Target, a LysR family transcriptional regulator from Burkholderiaceae (possibly just one domain of it): MPPIDWSHLRYILAVARGGGYAGAGRRLNVDPTVVRRRIRAIESALCFKLFQRALDGRLHPTKACEEVISRAEIVEAQISCLSATVKGLDAQ

Starting binder, a 113-residue nanobody: DVQLVESGGGLVQPGGSLRLSCAASESDFSSYSMAWYRQGPGEQRELVAVISSNGRPDYADSVKGRFTISRDNAKNMVYLLMSNLRPEDTAVYYCNRGSFQPWGQGTQVTVSS

Backbone model:
């Protein structure tokens, strides 16, 4: 498997926040079938499940996925800092 | 629309303490990480601390052991407790959700004798 990159993490976060592939699709402006295919490919490459369907019909992060989400959120925060840093340099 | 309001900054002496607050207006607050950033005079904006959606904190090396990030999901609040402040901590402090959201005005922290 190629190394996990930010695009993979974006999809994982969107599914967690949207409670499913449809919600993630709306957040990413991407068809839900593309979202599902991307998540399944990541799960296959990692050899563990990221989501499981709960009784309420929503996708729920697995325990392993919660660790991935925590790490992805740190990456997300750094990306926001990078954009602000570039704007600050231009303003100086 | 997410609105973020930073407060609690001020002038303190080296070794002093401050507690910064961030009020967020979004209803989906608990689903996102929140972070504190700072920008010193003539410097780039840098990440200071992040608290994940599940409450796990992470810190820049320069503030580890001195700063504590926390959140209150019931009140849509994020806090940064700053202890043992140094002159190099002087900056405008911002909170943000860690995505391409508009930045608030920030709150000025000045550490000077």

The site was helical, comprising target R17 and R27 plus a stretch from E66 to T85 that mixes glutamates, serines and hydrophobic residues. The nanobody met it with all three CDRs and part of its framework. Numbering is sequential along each chain and follows no antibody scheme.

Every structure and every effect on binding described here was computed, with nothing measured experimentally. At each step a script made mutations in the incumbent, meaning the best design up to that point.

## Step 1: positions 31 and 99

S31→W + S99→T came out behind the starting design in the prediction. Binder S31 in CDR1 and S99 in CDR3 had made backbone hydrogen bonds with target R17 and S80, respectively. The mutant could not be placed reliably on the target, so there were no new contacts to explain the loss.

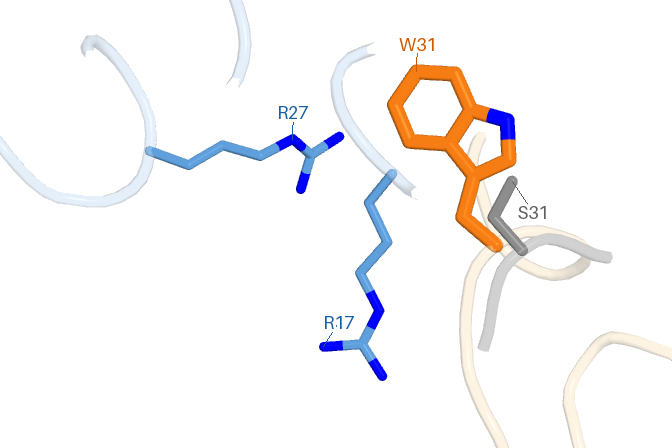
S31→W near target R17 and R27, with the old side chain in gray, the new one in orange and target residues in blue. Dashes in these pictures mark polar contacts in a single prediction; the description keeps to bonds found in a majority of the models.

## Step 2: positions 32 and 53

With Y32→W + S53→L, predicted affinity decreased. Tryptophan still lay against target R17 but lacked the tyrosine's hydrogen bond to R27. In CDR2, leucine kept the backbone hydrogen bond to target E73 and lost the side-chain one, while binder N54 let go of target S70. Each mutation removed a bonding hydroxyl, so either could have been costly.

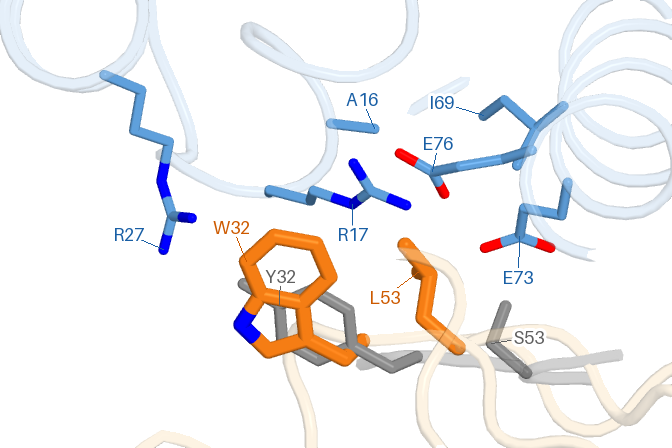
Y32→W + S53→L, with target residues including R17, R27 and E73.

## Step 3: positions 31, 33 and 98

S31→T + S33→P + G98→H also finished behind in the prediction. Threonine preserved the backbone bond to target R17, and proline touched E73 as serine had. Histidine in CDR3 leaned on target E76 but gave up glycine's backbone bond to S80. Binder D28 also lost its salt bridge with target R27, and these polar losses plausibly outweighed the new packing.

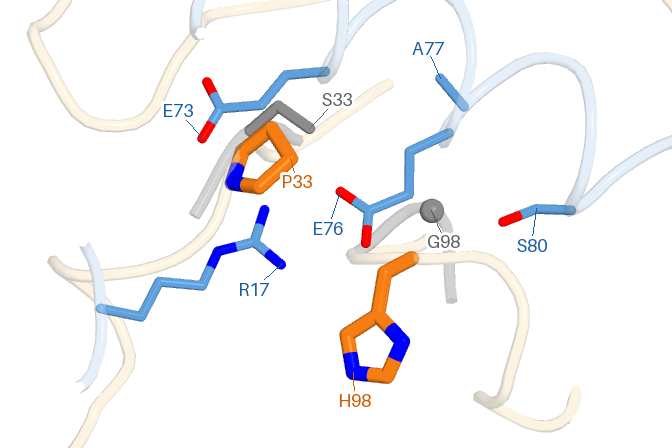
G98→H + S33→P beside target R17, E73, E76 and S80.

## Step 4: positions 33 and 50

S33→G + V50→L increased predicted affinity and became the incumbent. Where serine had only rested against target E73, glycine made a backbone hydrogen bond, perhaps because shedding the side chain let CDR1 approach more closely. Residue 50 in CDR2 shifted from target A77 to I74, a natural hydrophobic partner for leucine, and framework W103 picked up target S80. The mutations' separate shares were unknown.

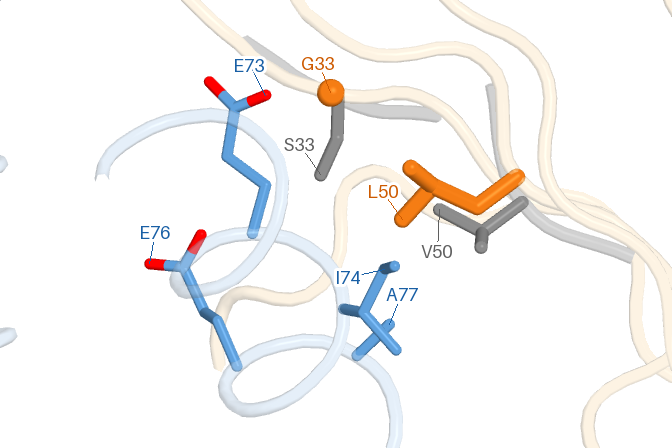
V50→L + S33→G facing target E73, I74 and A77.

## Step 5: positions 50 and 52

Predicted affinity fell with L50→I + S52→D. Isoleucine contacted target E73 and I74. Aspartate turned serine's packing against target S70 into a hydrogen bond, but brought a negative charge close to E73. Repulsion may have unsettled the area, since binder G33 lost its bond to target E73 and binder N54 its bond to S70.

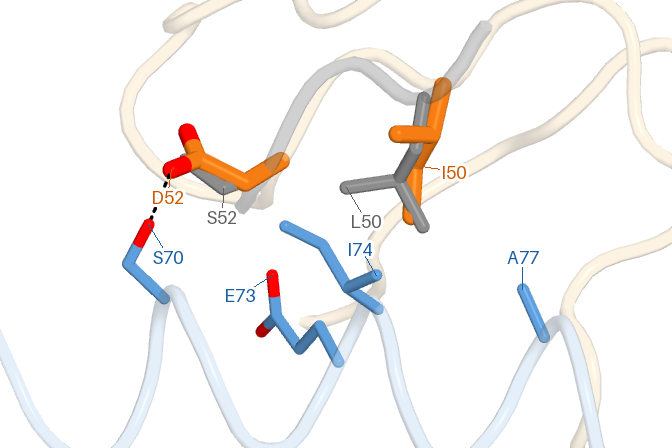
L50→I + S52→D alongside target S70, E73 and I74.

## Step 6: positions 33 and 100

G33→S + F100→W trailed the incumbent in the prediction. Restoring serine exchanged the backbone bond to target E73 for simple contact, consistent with glycine having helped. In CDR3, phenylalanine had rested on target I79 and S80, whereas the larger tryptophan only grazed S80. Binder S52 and W103 also lost their packing.

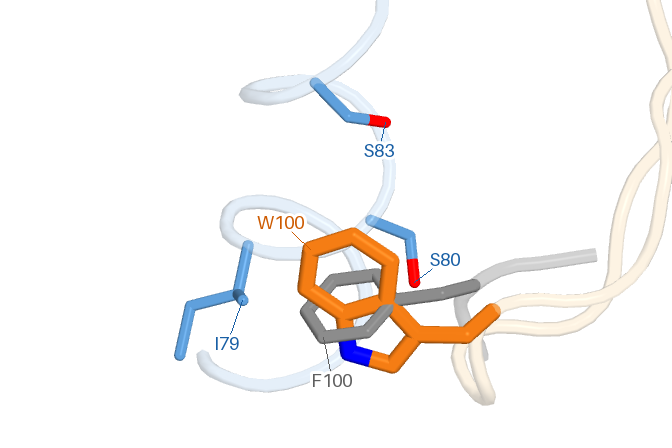
F100→W near target I79, S80 and S83.

## Step 7: positions 58 and 99

D58→Y + S99→D came out ahead in the prediction, and both mutations were carried forward. Residue 58 in CDR2 remained on target I74, where an aromatic ring probably suited the hydrophobic surface better than a carboxylate.

Binder D99 was harder to rationalize, because it traded serine's backbone bond to target S80 for a place against the like-charged E76. Its neighbors may have compensated: G98 gained a backbone-to-backbone hydrogen bond with target A77, and F100 a backbone bond to S80. Framework R45 and W103 lost some packing. Whether the aspartate helped or was merely tolerated remained open.

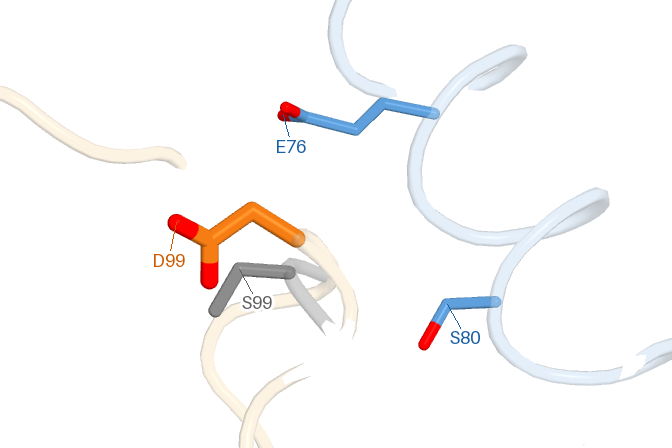
S99→D next to target E76 and S80.

## Step 8: positions 52 and 98

S52→A + G98→T left predicted affinity about level, and the incumbent stayed. Alanine sat on target S70 as serine had. Threonine replaced glycine's bond to target A77 with a hydrogen bond to E76, a backbone bond to S80 and packing on E76 and A77. Losses in CDR2 may have offset this, as binder N54 released target E66 and S70, and L50 left E73.

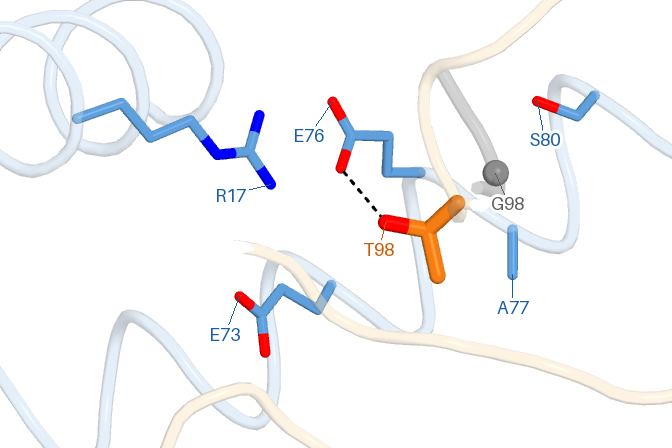
G98→T among target E73, E76, A77 and S80.

## Step 9: positions 33 and 98

G33→P + G98→L decreased predicted affinity sharply. Both glycines' backbone bonds, to target E73 and A77, gave way to packing alone. Proline has no amide hydrogen to donate, and leucine offered target E76 no polar partner. Binder L50 and S52 also came off the helix, suggesting that the added bulk held the nanobody away.

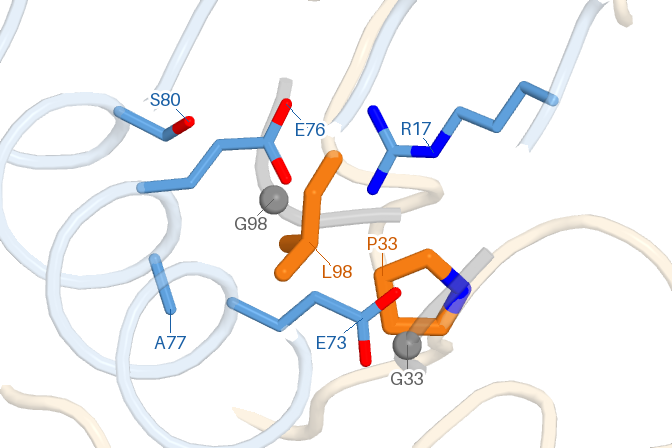
G98→L + G33→P against target E73, E76 and A77.

## Step 10: positions 52 and 53

S52→W + S53→N landed far behind in the prediction. The binder's serines had packed against target S70 and hydrogen-bonded to E73, respectively. Larger residues may not have fitted so close to the helix, but with no dependable model of the mutant complex, that was only a guess.

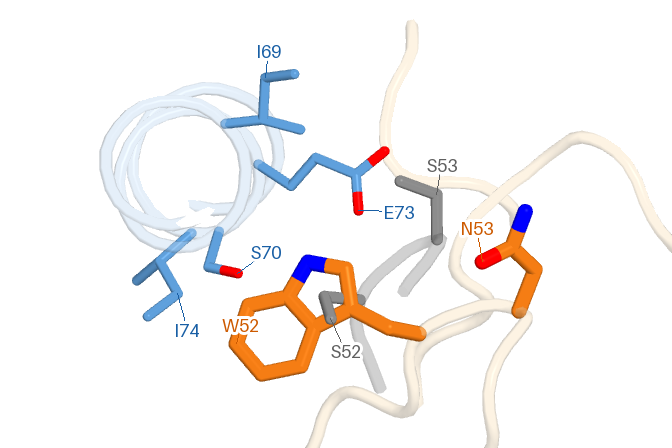
S52→W + S53→N with target I69, S70, E73 and I74.

## Step 11: positions 31, 52 and 98

For S31→I + S52→A + G98→T, predicted affinity was essentially unchanged, and nothing was kept. Isoleucine packed against target R17, which the incumbent's serine only brushed. Binder A52 and T98 repeated their step 8 contacts, while R45, L50 and N54 lost hold of target C81, E73 and E66, respectively. Since S31→I alone distinguished this design from step 8, it apparently mattered little.

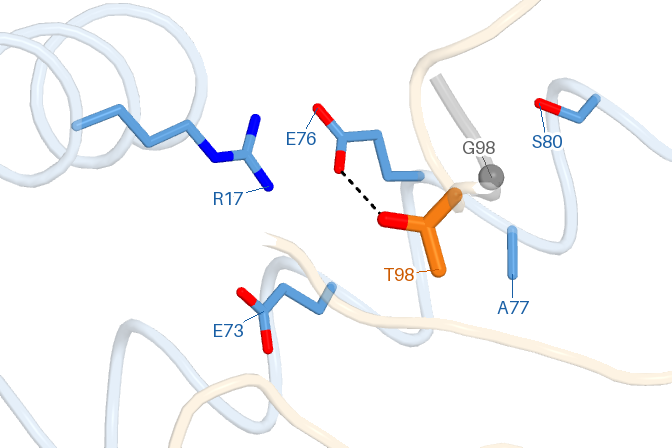
G98→T with target R17, E73, E76, A77 and S80 around it.

## Step 12: positions 28, 33 and 100

The prediction put D28→Y + G33→K + F100→Y behind the incumbent. Tyrosine at 28 in CDR1 surrendered the salt bridge with target R27 and found no lasting partner. Lysine kept the backbone bond to target E73, added packing and formed a salt bridge with E76, but sat near the positive R17. Binder Y100 retained phenylalanine's contacts and reached target S83. These gains seemingly could not cover the lost bridge, the repulsion and the packing shed by binder L50 and S52.

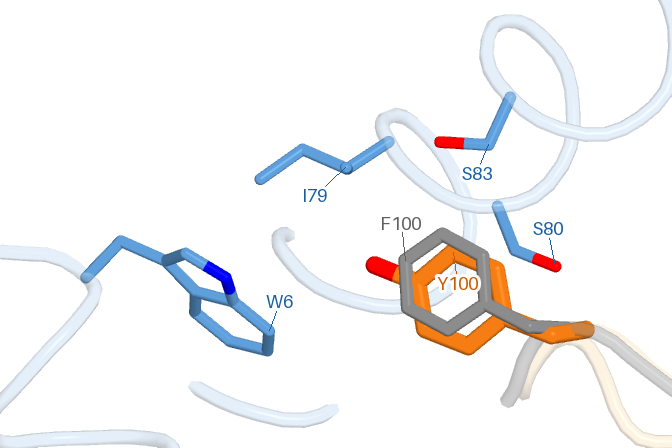
F100→Y beside target W6, I79, S80 and S83.

## Step 13: positions 32 and 54

Y32→V + N54→D brought a large decrease in predicted affinity. Valine still touched target R17 but could not hydrogen-bond to R27. In CDR2, asparagine had bonded to target S70 and the backbone of E66, while aspartate held no stable contact, probably because it lacks the amide donor and faced an acidic patch. Binder F100 also lost its bond to target S80.

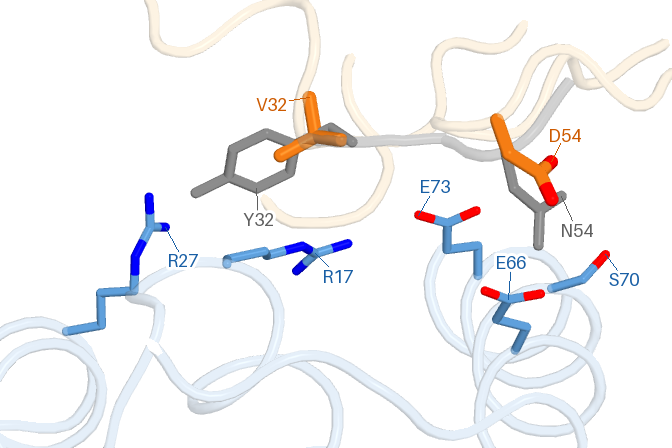
Y32→V + N54→D, shown with target R17, R27, E66 and S70.

## Step 14: positions 50 and 53

L50→W + S53→E came out far behind in the prediction. Tryptophan extended leucine's packing from target E73 and I74 to S70, but glutamate replaced serine's hydrogen bonds to E73 with a like charge nearby. Binder G33, S52 and N54 all lost contacts, despite gains at G98 and W103. Crowding and repulsion were both plausible causes.

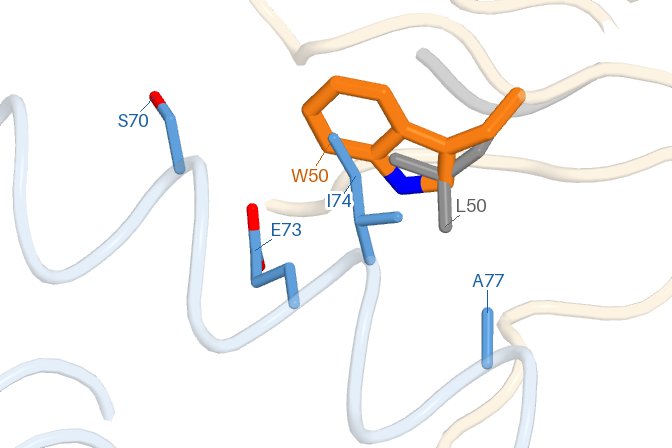
L50→W facing target S70, E73, I74 and A77.

## Step 15: positions 58 and 99

Predicted affinity decreased with Y58→M + D99→R. Methionine stayed on target I74 in tyrosine's place. Arginine might have been expected to pair with target E76, yet it only skimmed E76 and S80, and the backbone bonds of binder G98 and F100 disappeared. The loop's seating may have mattered more than the charge at 99.

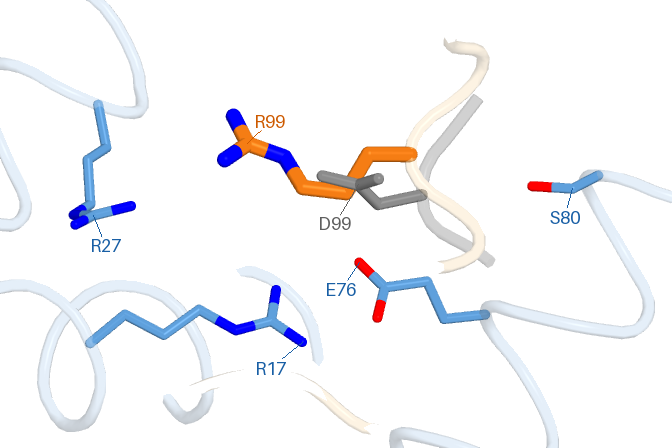
D99→R with target E76 and S80, along with R17 and R27.

## Step 16: positions 58 and 98

Y58→R + G98→I fell well behind in the prediction. Arginine kept contact with target I74 but put a charge by that hydrophobic residue. Isoleucine exchanged glycine's bond to target A77 for threonine-like packing and a backbone bond to S80, without a hydroxyl for E76. Binder N54 lost its hydrogen bonds, though that had also happened in the neutral step 8, so the contacts did not fully explain so large a drop.

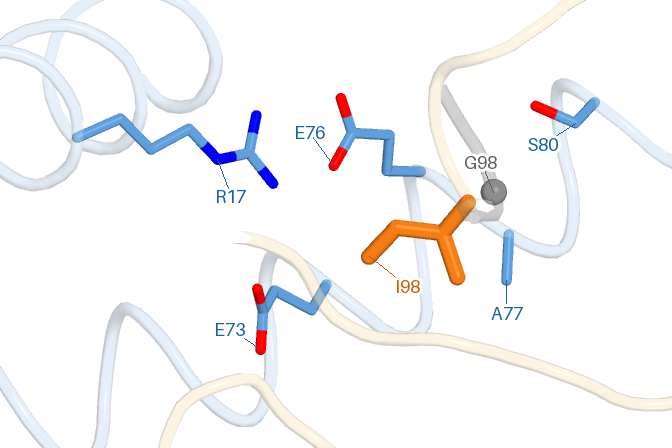
G98→I among target E73, E76, A77 and S80.

## Step 17: positions 50, 54 and 98

With L50→V + N54→L + G98→T, predicted affinity increased, giving a new incumbent. Valine kept target I74 and dropped E73. Leucine traded asparagine's hydrogen bonds for packing on target E66 and I69. Threonine again bonded to target E76 and S80, and packed on E73, E76 and A77. Binder S52 gained a hydrogen bond to target S70, and R56 packed there too.

Earlier T98 designs had lost hydrogen bonds at binder N54, so leucine, which needs none, may have been a better companion. No mutation here was tested alone.

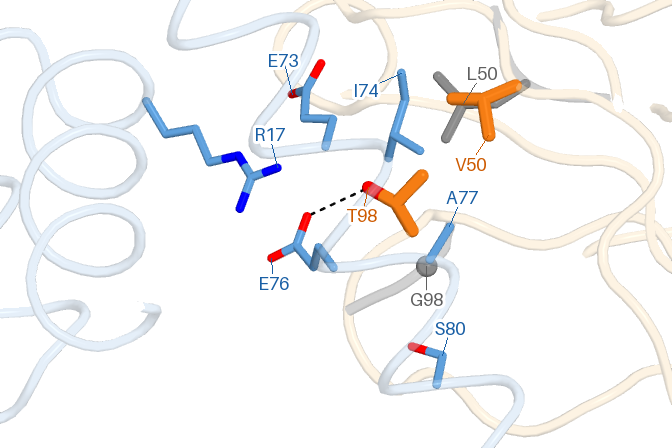
G98→T + L50→V along target E73, I74, E76, A77 and S80.

## Step 18: positions 28, 53 and 54

D28→E + S53→N + L54→K lowered predicted affinity. Glutamate preserved the salt bridge with target R27, but asparagine kept only the backbone bond to E73. Lysine lost leucine's contact with target I69 and touched E66 without forming a salt bridge. The new contacts of binder S52 and R56 with target S70 also vanished, pointing to CDR2 as the likelier problem.

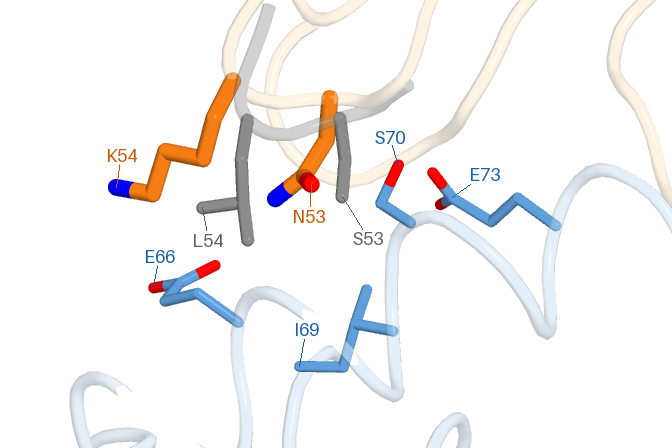
S53→N + L54→K beside target E66, I69, S70 and E73.

## The best design and what the target wants

The step 17 design was the best overall, with a confidently modelled interface and predicted affinity far above the start. Its net changes were S33→G + N54→L + D58→Y + G98→T + S99→D, with position 50 back at valine.

Final sequence: DVQLVESGGGLVQPGGSLRLSCAASESDFSSYGMAWYRQGPGEQRELVAVISSLGRPYYADSVKGRFTISRDNAKNMVYLLMSNLRPEDTAVYYCNRTDFQPWGQGTQVTVSS

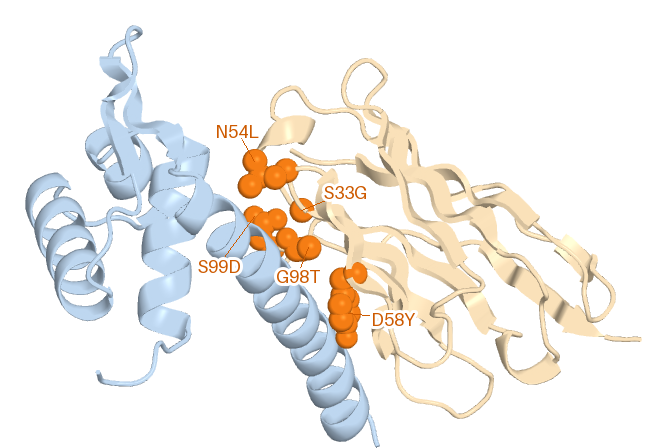
The final complex, with the target in pale blue, the binder in pale orange and side chains that differ from the start as orange spheres.

The predictions favored a close fit around target E73 and E76, with glycine at binder 33, serine at 53 and threonine at 98 supplying hydrogen bonds. They also favored hydrophobic side chains over target I69 and I74, namely leucine at binder 54, valine or leucine at 50 and tyrosine at 58, with a small residue at 52 facing target S70.

At the edges, the favored design paired binder D28 and Y32 with target R27, and binder R56 with target E67. Binder F100 bonded to target S80 through its backbone. Framework Y37, Q44, R45, L47 and W103 covered the target from A77 to T85 but were never varied.

The predictions disfavored designs with acids at binder 52, 53 or 54, proline at 33, tryptophan at 50, 52 or 100, larger residues than threonine at 98, or no hydroxyl at 32 or 53. Charge alone was an imperfect guide, since the best design carried D99 beside target E76. Because mutations came in groups, these preferences remain inferences from combinations.